User: The target is MIP18 family-like domain-containing protein.

Target sequence: MDVDSLPGLAGEIVAALKGITDPEIGGNIVDLGLIYDVTVDVGGRALVVMTTTSRGCPAAGFLQQAVQAAVEAVDGVNAAVVELTYIPHWTPDLIRSGVFPATVRH

Starting nanobody, numbered sequentially: QVQLVETGGGLVQAGGSLRLSCAASGNVYNINLMGWYRQAPGKQRELVAAINNKGRAAYADSVQGRFTISRDNAKNAVYLQMNSLTPEDTAVYFCNANQRSRYDRYKYYDYWGQGTQVTVSS

In silico complex, binder last:
């Protein structure tokens, strides 16, 4: 599923996340494939599953904070959780897909 | 449609402080996220700090504890208080604003200021 086909509040969240640039390689974190999943429950609680370009990235905590801030700014989001994962590990093959990797869907 | 103007840059000695200001004008409508990026010569532009419309802030590790971002939603302005400056903070600082379209829930606009030079001498 590509970024532009996510419906509703999850789609709005993905659009907002395109404003965040990865500090290691440049480019927005959505187009780089760093956002593995976005889900929102009926109470407006959002879960974003994300990664960084390398395990041990010194900017990982910062990116999580920036994602948290961007998600919480979306109208209709009442709470946000941002989970950092390296399963699967990010690879350059994920760049520009706009599609969340299938192995992270749950 | 939205214009961002930075002020407050300049030359300061290491250990000193500066306060950057950025005001948004024009067709302003519910700016979701405002922030500061910086770019040093030969380096990529990096996000320094961001603050959302509800007051939640994020900071790069390199500035955590030294820089404080704040915003005034009534003035559509964002501020960066920079303390304990070091020569590594020398860069052009750019104000950034991210605004959702009033008419398309899936569209966000990025606006950038012209940049203001901050130079920290050792």
């Amino acid at each position: 599923m590509d970024v532009d086909s996510l419906p509703g509040l999850a789609g709005e969240i993905v659009a907002a996340l395109k404003g965040i640039t990865d500090p290691e390689i440049g480019g927005n974190i959505v187009d780089l494939g760093l956002i593995y999943d976005v889900t929102v429950d009926v109470g407006g609680r959002a879960l974003v599953v994300m990664t960084t370009t390398s395990r041990g990235c010194p900017a990982a905590g910062f990116l999580q904070q920036a994602v948290q801030a961007a998600v919480e700014a979306v109208d209709g989001v009442n709470a946000a959780v941002v989970e950092l994962t390296y399963i699967p590990h990010w690879t350059p093959d994920l760049i520009r897909s706009g599609v969340f990797p299938a192995t992270v869907r749950h | 449609q939205v214009q961002l103007v930075e002020t407050g840059g300049g030359l300061v000695q290491a250990g000193g402080s500066l306060r950057l200001s950025c005001a948004a004008s024009g067709n302003v409508y519910n700016i979701n996220l405002m922030g500061w990026y910086r770019q040093a010569p030969g380096k990529q532009r990096e996000l320094v700090a961001a603050i959302n419309n509800k007051g939640r802030a994020a900071y790069a590790d390199s500035v955590q504890g030294r820089f404080t971002i704040s915003r005034d939603n009534a003035k559509n302005a964002v501020y960066l208080q920079m303390n304990s400056l070091t020569p590594e903070d020398t860069a052009v600082y750019f104000c950034n604003a991210n605004q959702r379209s009033r008419y398309d829930r899936y569209k966000y606009y990025d606006y950038w200021g012209q940049g203001t030079q901050v130079t920290v001498s050792s």

Reply: Every structure and effect on binding described here comes from computation rather than experiment.

User: Does replacing N30L in CDR1 and Y108H in CDR3 make a stronger binder or a weaker one?

Reply: A weaker one, as predicted, so the starting sequence remains the working design. The binder's Asn30 has no lasting contact, while Tyr108 rests on the target's helical Ala15 and Ala16. Polar histidine may suit those methyl groups poorly, but the variant cannot be placed reliably, and either replacement could be responsible.

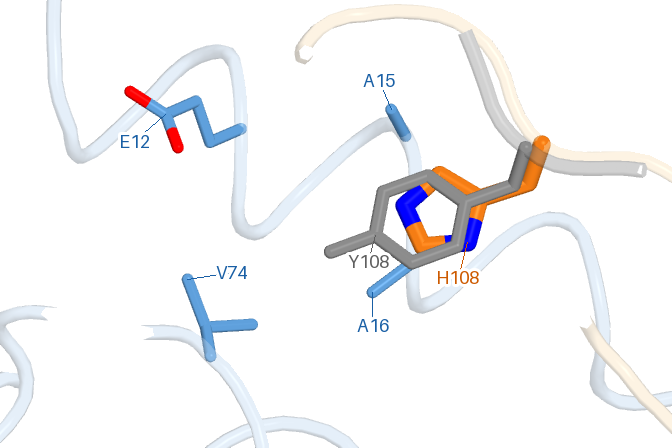
Y108H near target Ala15 and Ala16, with the old side chain gray, the new one orange and target residues blue. These views use one predicted model apiece and draw its polar contacts as dashes; the text counts only contacts that most of the models share.

User: Are R105H and Y106I, both in CDR3, likely to make the binder stickier?

Reply: No, likely far less sticky. The binder's Arg105 forms a salt bridge with target Glu12, and Tyr106 lies against Gly11 and Glu12 while hydrogen-bonding to the Gly8 backbone. No dependable pose emerges, perhaps because histidine is short and mostly neutral and isoleucine has no hydroxyl.

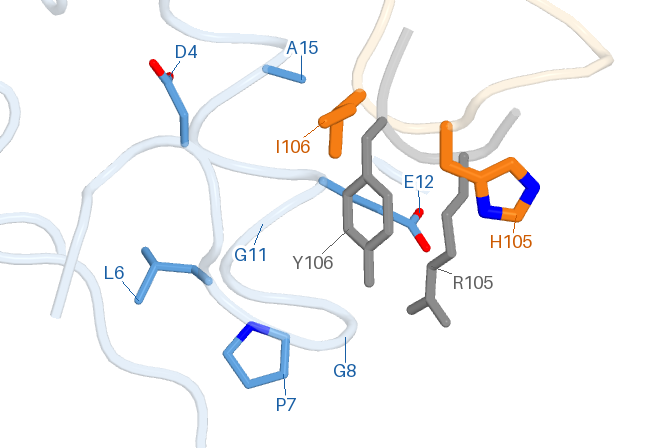
R105H and Y106I near target Gly8, Gly11 and Glu12.

User: Is N52Q in CDR2 likely to hurt the interaction?

Reply: Yes, it likely hurts it badly. The binder's Asn52 sits against the target's helical Ala69 and hydrogen-bonds to its backbone. Glutamine keeps the amide but leaves the pose uncertain, suggesting that its extra carbon overshoots a closely spaced bond.

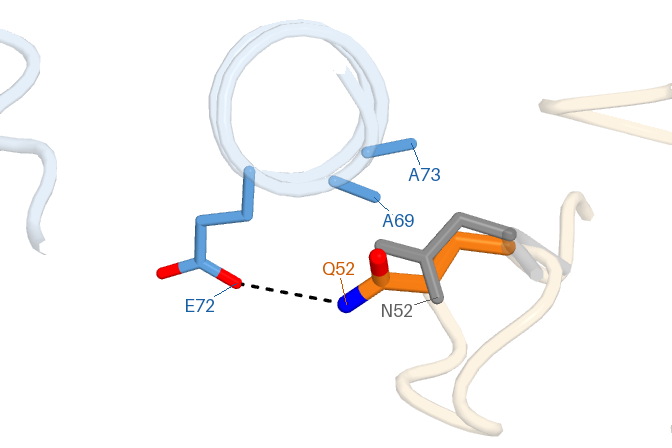
N52Q near target Ala69, Glu72 and Ala73.

User: Are K107Q and Y108A in CDR3 harmful or helpful?

Reply: Helpful, by prediction, and both enter the working design. The binder's Lys107 has no persistent contact, whereas Gln107 grazes target Ala15. Ala108 keeps tyrosine's contact with Ala15 but loses Ala16. Binder Arg100 gains packing on target Glu12, and Tyr106 on Pro7 and Gly8. Less bulk may let the loop settle closer, though the credit cannot be divided.

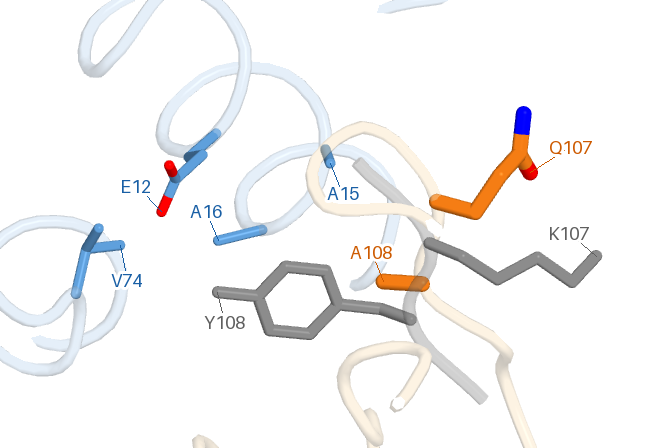
K107Q and Y108A near target Glu12, Ala15 and Ala16.

User: Does Y106W give a stronger or weaker binder than the working design?

Reply: A much weaker one is predicted, with no trustworthy pose. The binder's Tyr106 fits against target Pro7, Gly8 and Gly11, bonding to the Gly8 backbone. Glycines expose the main chain to close approach, and tryptophan's broader, hydroxyl-free ring may not reproduce that fit.

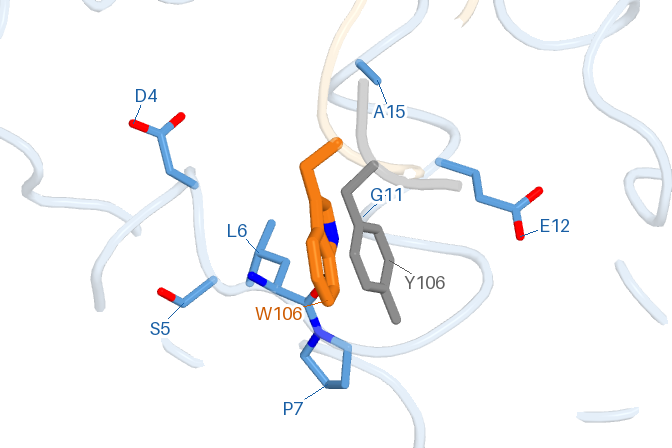
Y106W near target Pro7, Gly11 and Glu12.

User: Should L33M in CDR1 and D110P in CDR3 make it stickier?

Reply: Yes, likely stickier, and both are carried forward. The binder's Leu33 only brushes target Ile20, Ala69 and Ala70, while flexible Met33 packs against both alanines. Asp110 skims target Lys18 and Gly19, and Pro110 only Gly19. Binder Gln44 gains packing on target Glu24, while Asn32 loses it on Ala73 and Arg56 on Glu72. Better nonpolar contact or a stiffer CDR3 could explain the gain.

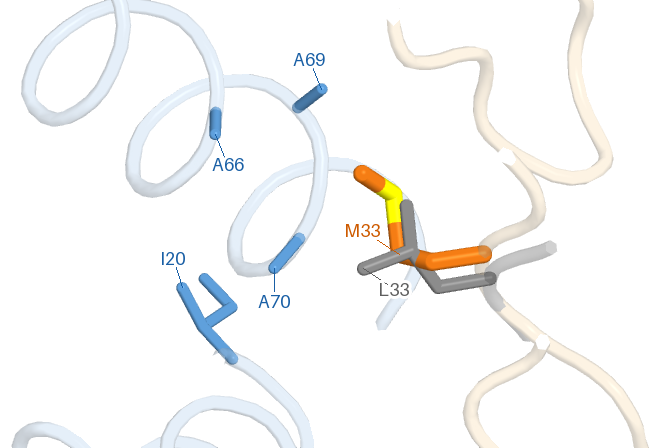
L33M near target Ile20, Ala69 and Ala70.

User: Would N53M in CDR2, together with Y106F, hurt the interaction?

Reply: Yes, it likely would, so neither is kept. Binder Met53 packs on target Ala73, which Asn53 scarcely reaches. Phe106 covers target Pro7, Gly8, Gly11 and Glu12 but lacks tyrosine's bond to Gly8. Extra packing may not repay that loss, though the methionine could also contribute.

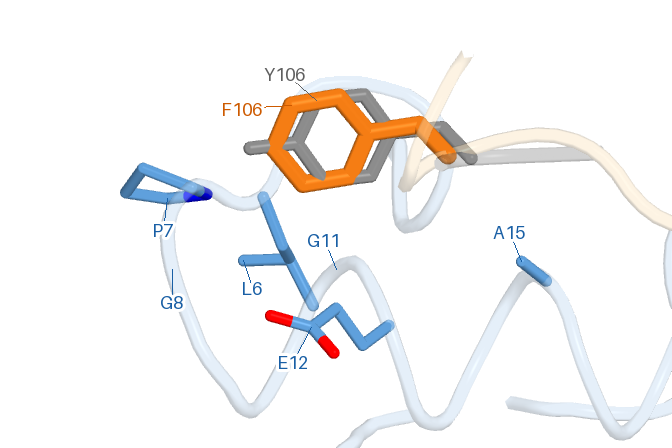
Y106F near target Pro7, Gly8, Gly11 and Glu12.

User: With Met33 and Pro110 now in the binder, is Y106W harmful or helpful?

Reply: Very harmful again, by prediction. Tyr106 still bonds to the target's Gly8 backbone and lies on Gly11 and Glu12, while tryptophan yields no settled pose. The preference for tyrosine holds in both backgrounds.

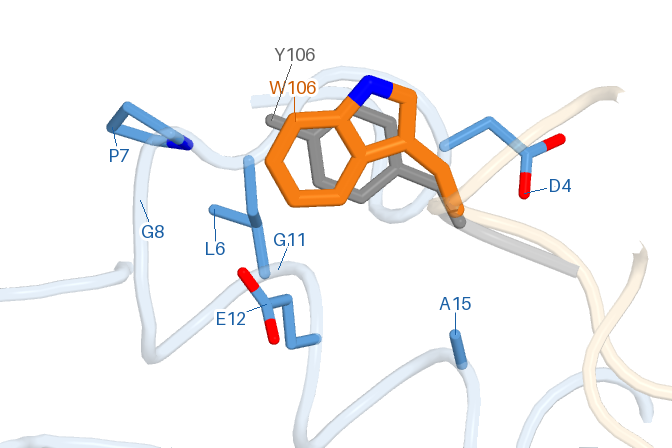
Y106W near target Gly8, Gly11 and Glu12.

User: Do A58S in CDR2 and P110Q in CDR3 strengthen or weaken binding?

Reply: They are predicted to weaken it greatly, leaving the pose unresolved. The binder's Ala58 nestles against the target's helical Phe62 and Gln65, and Pro110 lightly touches Gly19. Serine may bury a hydroxyl beside an aromatic ring, and glutamine may loosen CDR3; their effects cannot be separated.

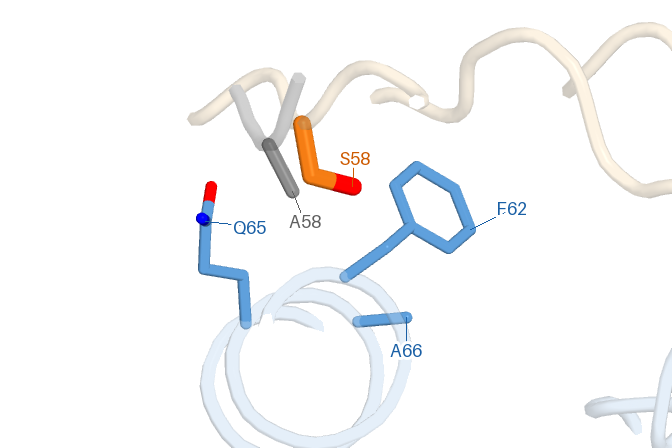
A58S near target Phe62, Gln65 and Ala66.

User: Are N52D and Y59R in CDR2 likely to make it stickier?

Reply: No, likely far less sticky, with no convincing placement. Binder Asn52 packs on target Ala69 and Ala73 and bonds to the Ala69 backbone. Aspartate cannot donate that bond and would bring negative charge near target Glu72. Binder Tyr59 bonds to target Gln65 through its own backbone, so arginine's effect is harder to judge.

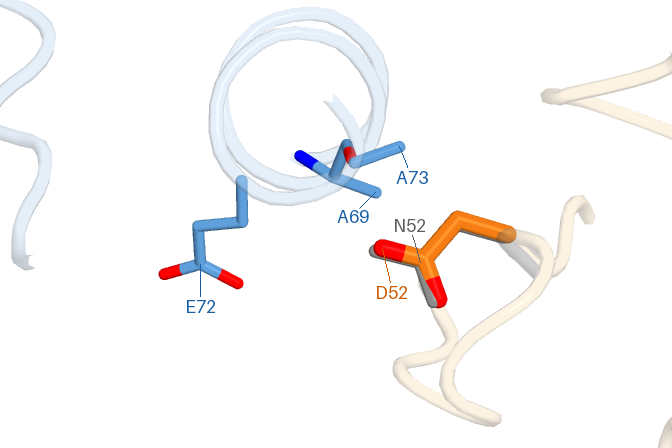
N52D, overlaid on the working design's pose, near target Ala69, Glu72 and Ala73.

User: Is combining M33W in CDR1 with N98L in CDR3 likely to hurt?

Reply: Yes, severely, according to the prediction. Binder Met33 lies on target Ala69 and Ala70, while Asn98 touches Gly19 and bonds to its backbone. The variant has no reliable pose; rigid tryptophan or branched leucine may crowd these small target residues.

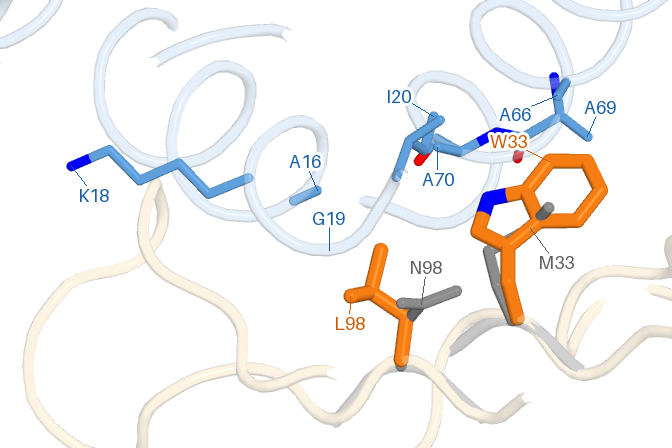
M33W and N98L, overlaid on the working design's pose, near target Gly19, Ala69 and Ala70.

User: Are R56S and A58M in CDR2 harmful or helpful?

Reply: Very harmful, as modelled. Binder Arg56 packs on target Ala69 and forms a salt bridge with Glu72, which Ser56 hardly reaches. Met58 adds target Ala66 to alanine's contacts with Phe62 and Gln65. The lost charge pairing is a plausible cause, though methionine's bulk may matter too.

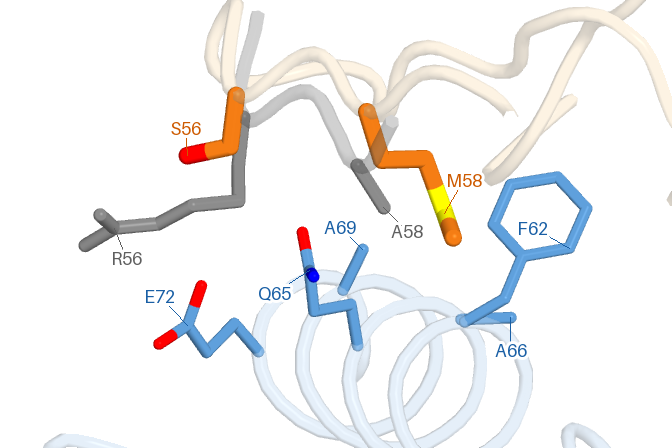
R56S and A58M near target Phe62, Gln65, Ala66 and Glu72.

User: Do R56K and A108G give a stronger binder or a weaker one?

Reply: A weaker one is expected. Binder Lys56 retains the salt bridge to target Glu72 and the packing on Ala69, and Gly108 grazes Ala15 just as alanine does. The contacts do not explain the decline.

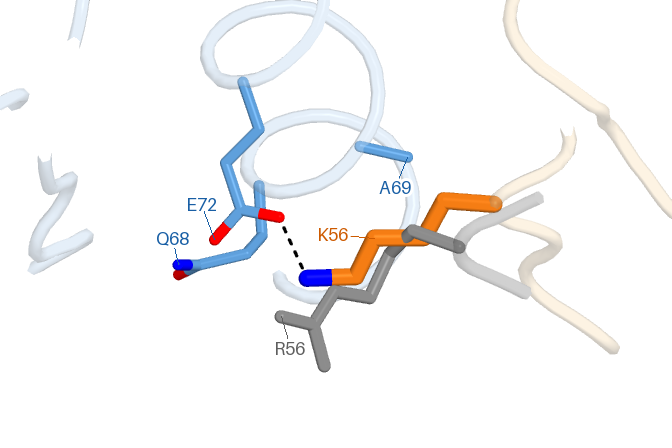
R56K near target Gln68, Ala69 and Glu72.

User: Would Y106R and P110A in CDR3 make it stickier?

Reply: No, likely less sticky. Binder Arg106 still lies on target Gly11 and Glu12 but loses the Gly8 bond, and Ala110 gives up the light touch on Gly19. Binder Asn32 and Arg56 regain packing on target Ala73 and Glu72, respectively, while Gln44 leaves Glu24. The result again fits a role for tyrosine's hydroxyl, without isolating it.

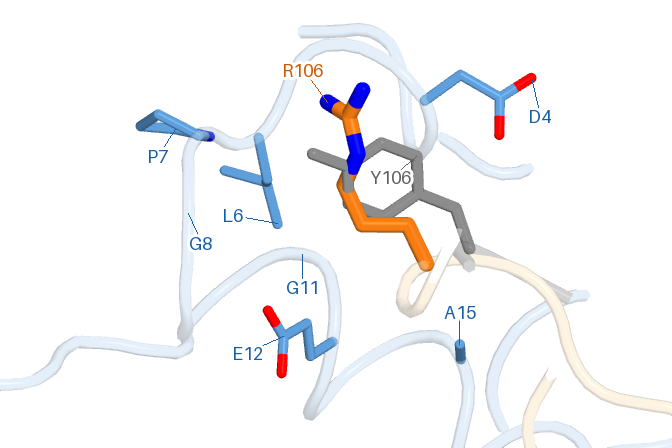
Y106R near target Gly8, Gly11 and Glu12.

User: Is K54F in CDR2 likely to hurt the interaction?

Reply: Yes, it likely hurts it greatly, and the pose becomes uncertain. Binder Lys54 hydrogen-bonds to the backbone of target Glu72, near the end of a helix. Phenylalanine's side chain offers neither a donor nor a positive charge, which this acidic patch probably favors.

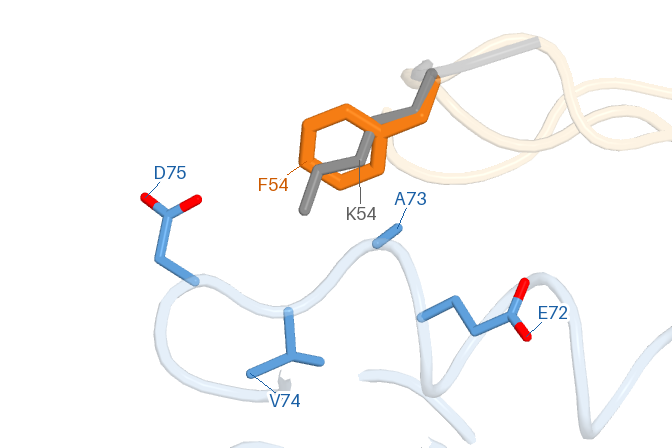
K54F, overlaid on the working design's pose, near target Glu72 and Asp75.

User: Are N32L in CDR1 and Y59F in CDR2 harmful or helpful?

Reply: Helpful, by prediction, and both join the working design. Binder Asn32 only skims target Ala16, Ala70 and Ala73, whereas Leu32 packs on Ala16 and Ala73, spanning two helices. Phe59 keeps its backbone bond to target Gln65. Binder Asn53 now packs on target Ala73 and bonds to its backbone, and Tyr106's backbone bonds to Lys18. Leucine's match to the nonpolar alanines is a plausible, though not isolated, cause.

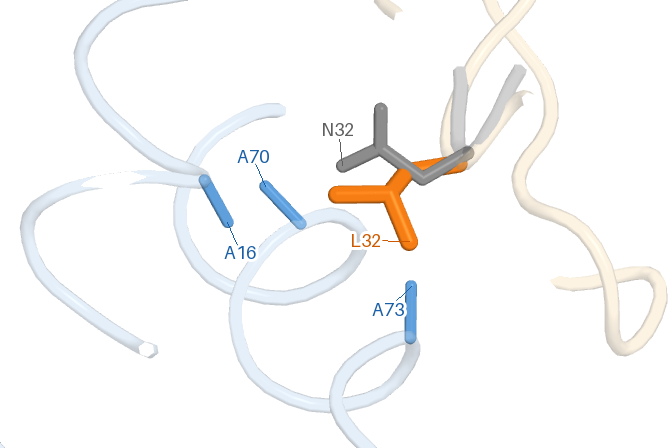
N32L near target Ala16, Ala70 and Ala73.

User: Does N98A in CDR3 give a stronger binder or a weaker one?

Reply: A stronger one is predicted, and it becomes the working design. Binder Asn98, by now bonded to the target's Ala16 backbone, packs on Gly19; alanine keeps only the packing. A small side chain may fit more easily here, and a buried amide's bond may not repay the cost of shedding water.

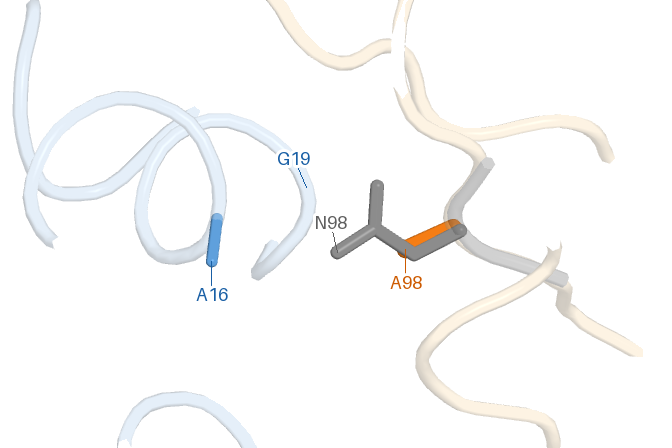
N98A near target Ala16 and Gly19.

User: Are L32Y and N52Y likely to make it stickier?

Reply: No, likely far less sticky, so both are dropped. Binder Tyr32 touches target Ala16 and bonds to its backbone but loses Ala73. Tyr52 packs on target Ala69 and Ala70, its backbone partner shifting from Ala69 to Ala66. Binder Arg100 gains a bond to target Glu12 and packing on Ala16, but Met33 loses Ala69 and Ala70, and Asn53 its Ala73 bond. The large rings seem to displace well-fitted neighbors.

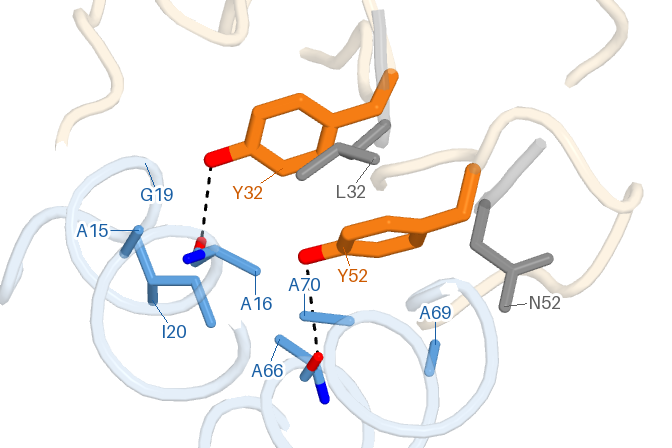
L32Y and N52Y near target Ala16, Ala66, Ala69 and Ala70.

User: Which design is best overall, and what does this target want?

Reply: The best carries N32L, L33M, Y59F, N98A, K107Q, Y108A and D110P, and is predicted to bind far better than the start, with a confidently modelled interface.

Its sequence: QVQLVETGGGLVQAGGSLRLSCAASGNVYNILMMGWYRQAPGKQRELVAAINNKGRAAFADSVQGRFTISRDNAKNAVYLQMNSLTPEDTAVYFCNAAQRSRYDRYQAYPYWGQGTQVTVSS

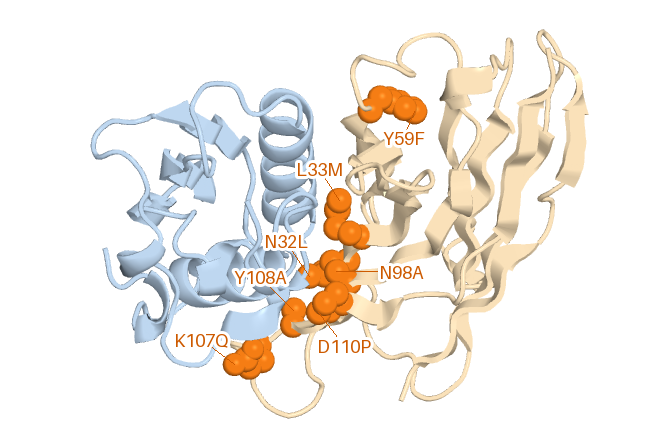
The whole complex, with the target pale blue, the binder pale orange and side chains that differ from the start as orange spheres.

The predictions favor closely fitting nonpolar side chains over the target's alanines and glycines: binder Leu32 on Ala16 and Ala73, Met33 on Ala69 and Ala70, and Ala98 and Pro110 on Gly19. Small Ala58 suits target Phe62 and Gln65. The binder's framework adds Leu47 on target Pro23, Phe62 and Leu63, and Tyr37 and Trp112 on Thr21, though these positions are untested.

They also favor precisely placed donors for the target's backbone: binder Asn52 to Ala69, Asn53 to Ala73, Lys54 to Glu72 and Tyr106 to Gly8. Positive Arg56 and Arg105 pair with target Glu72 and Glu12, respectively.

Single replacements argue most directly against lengthening binder Asn52, putting phenylalanine at 54 or putting tryptophan at 106. Paired ones caution against large rings at 32, 33 and 52, and against removing the salt bridges or Tyr106's hydroxyl. On this surface, the predictions favor fit over added bulk.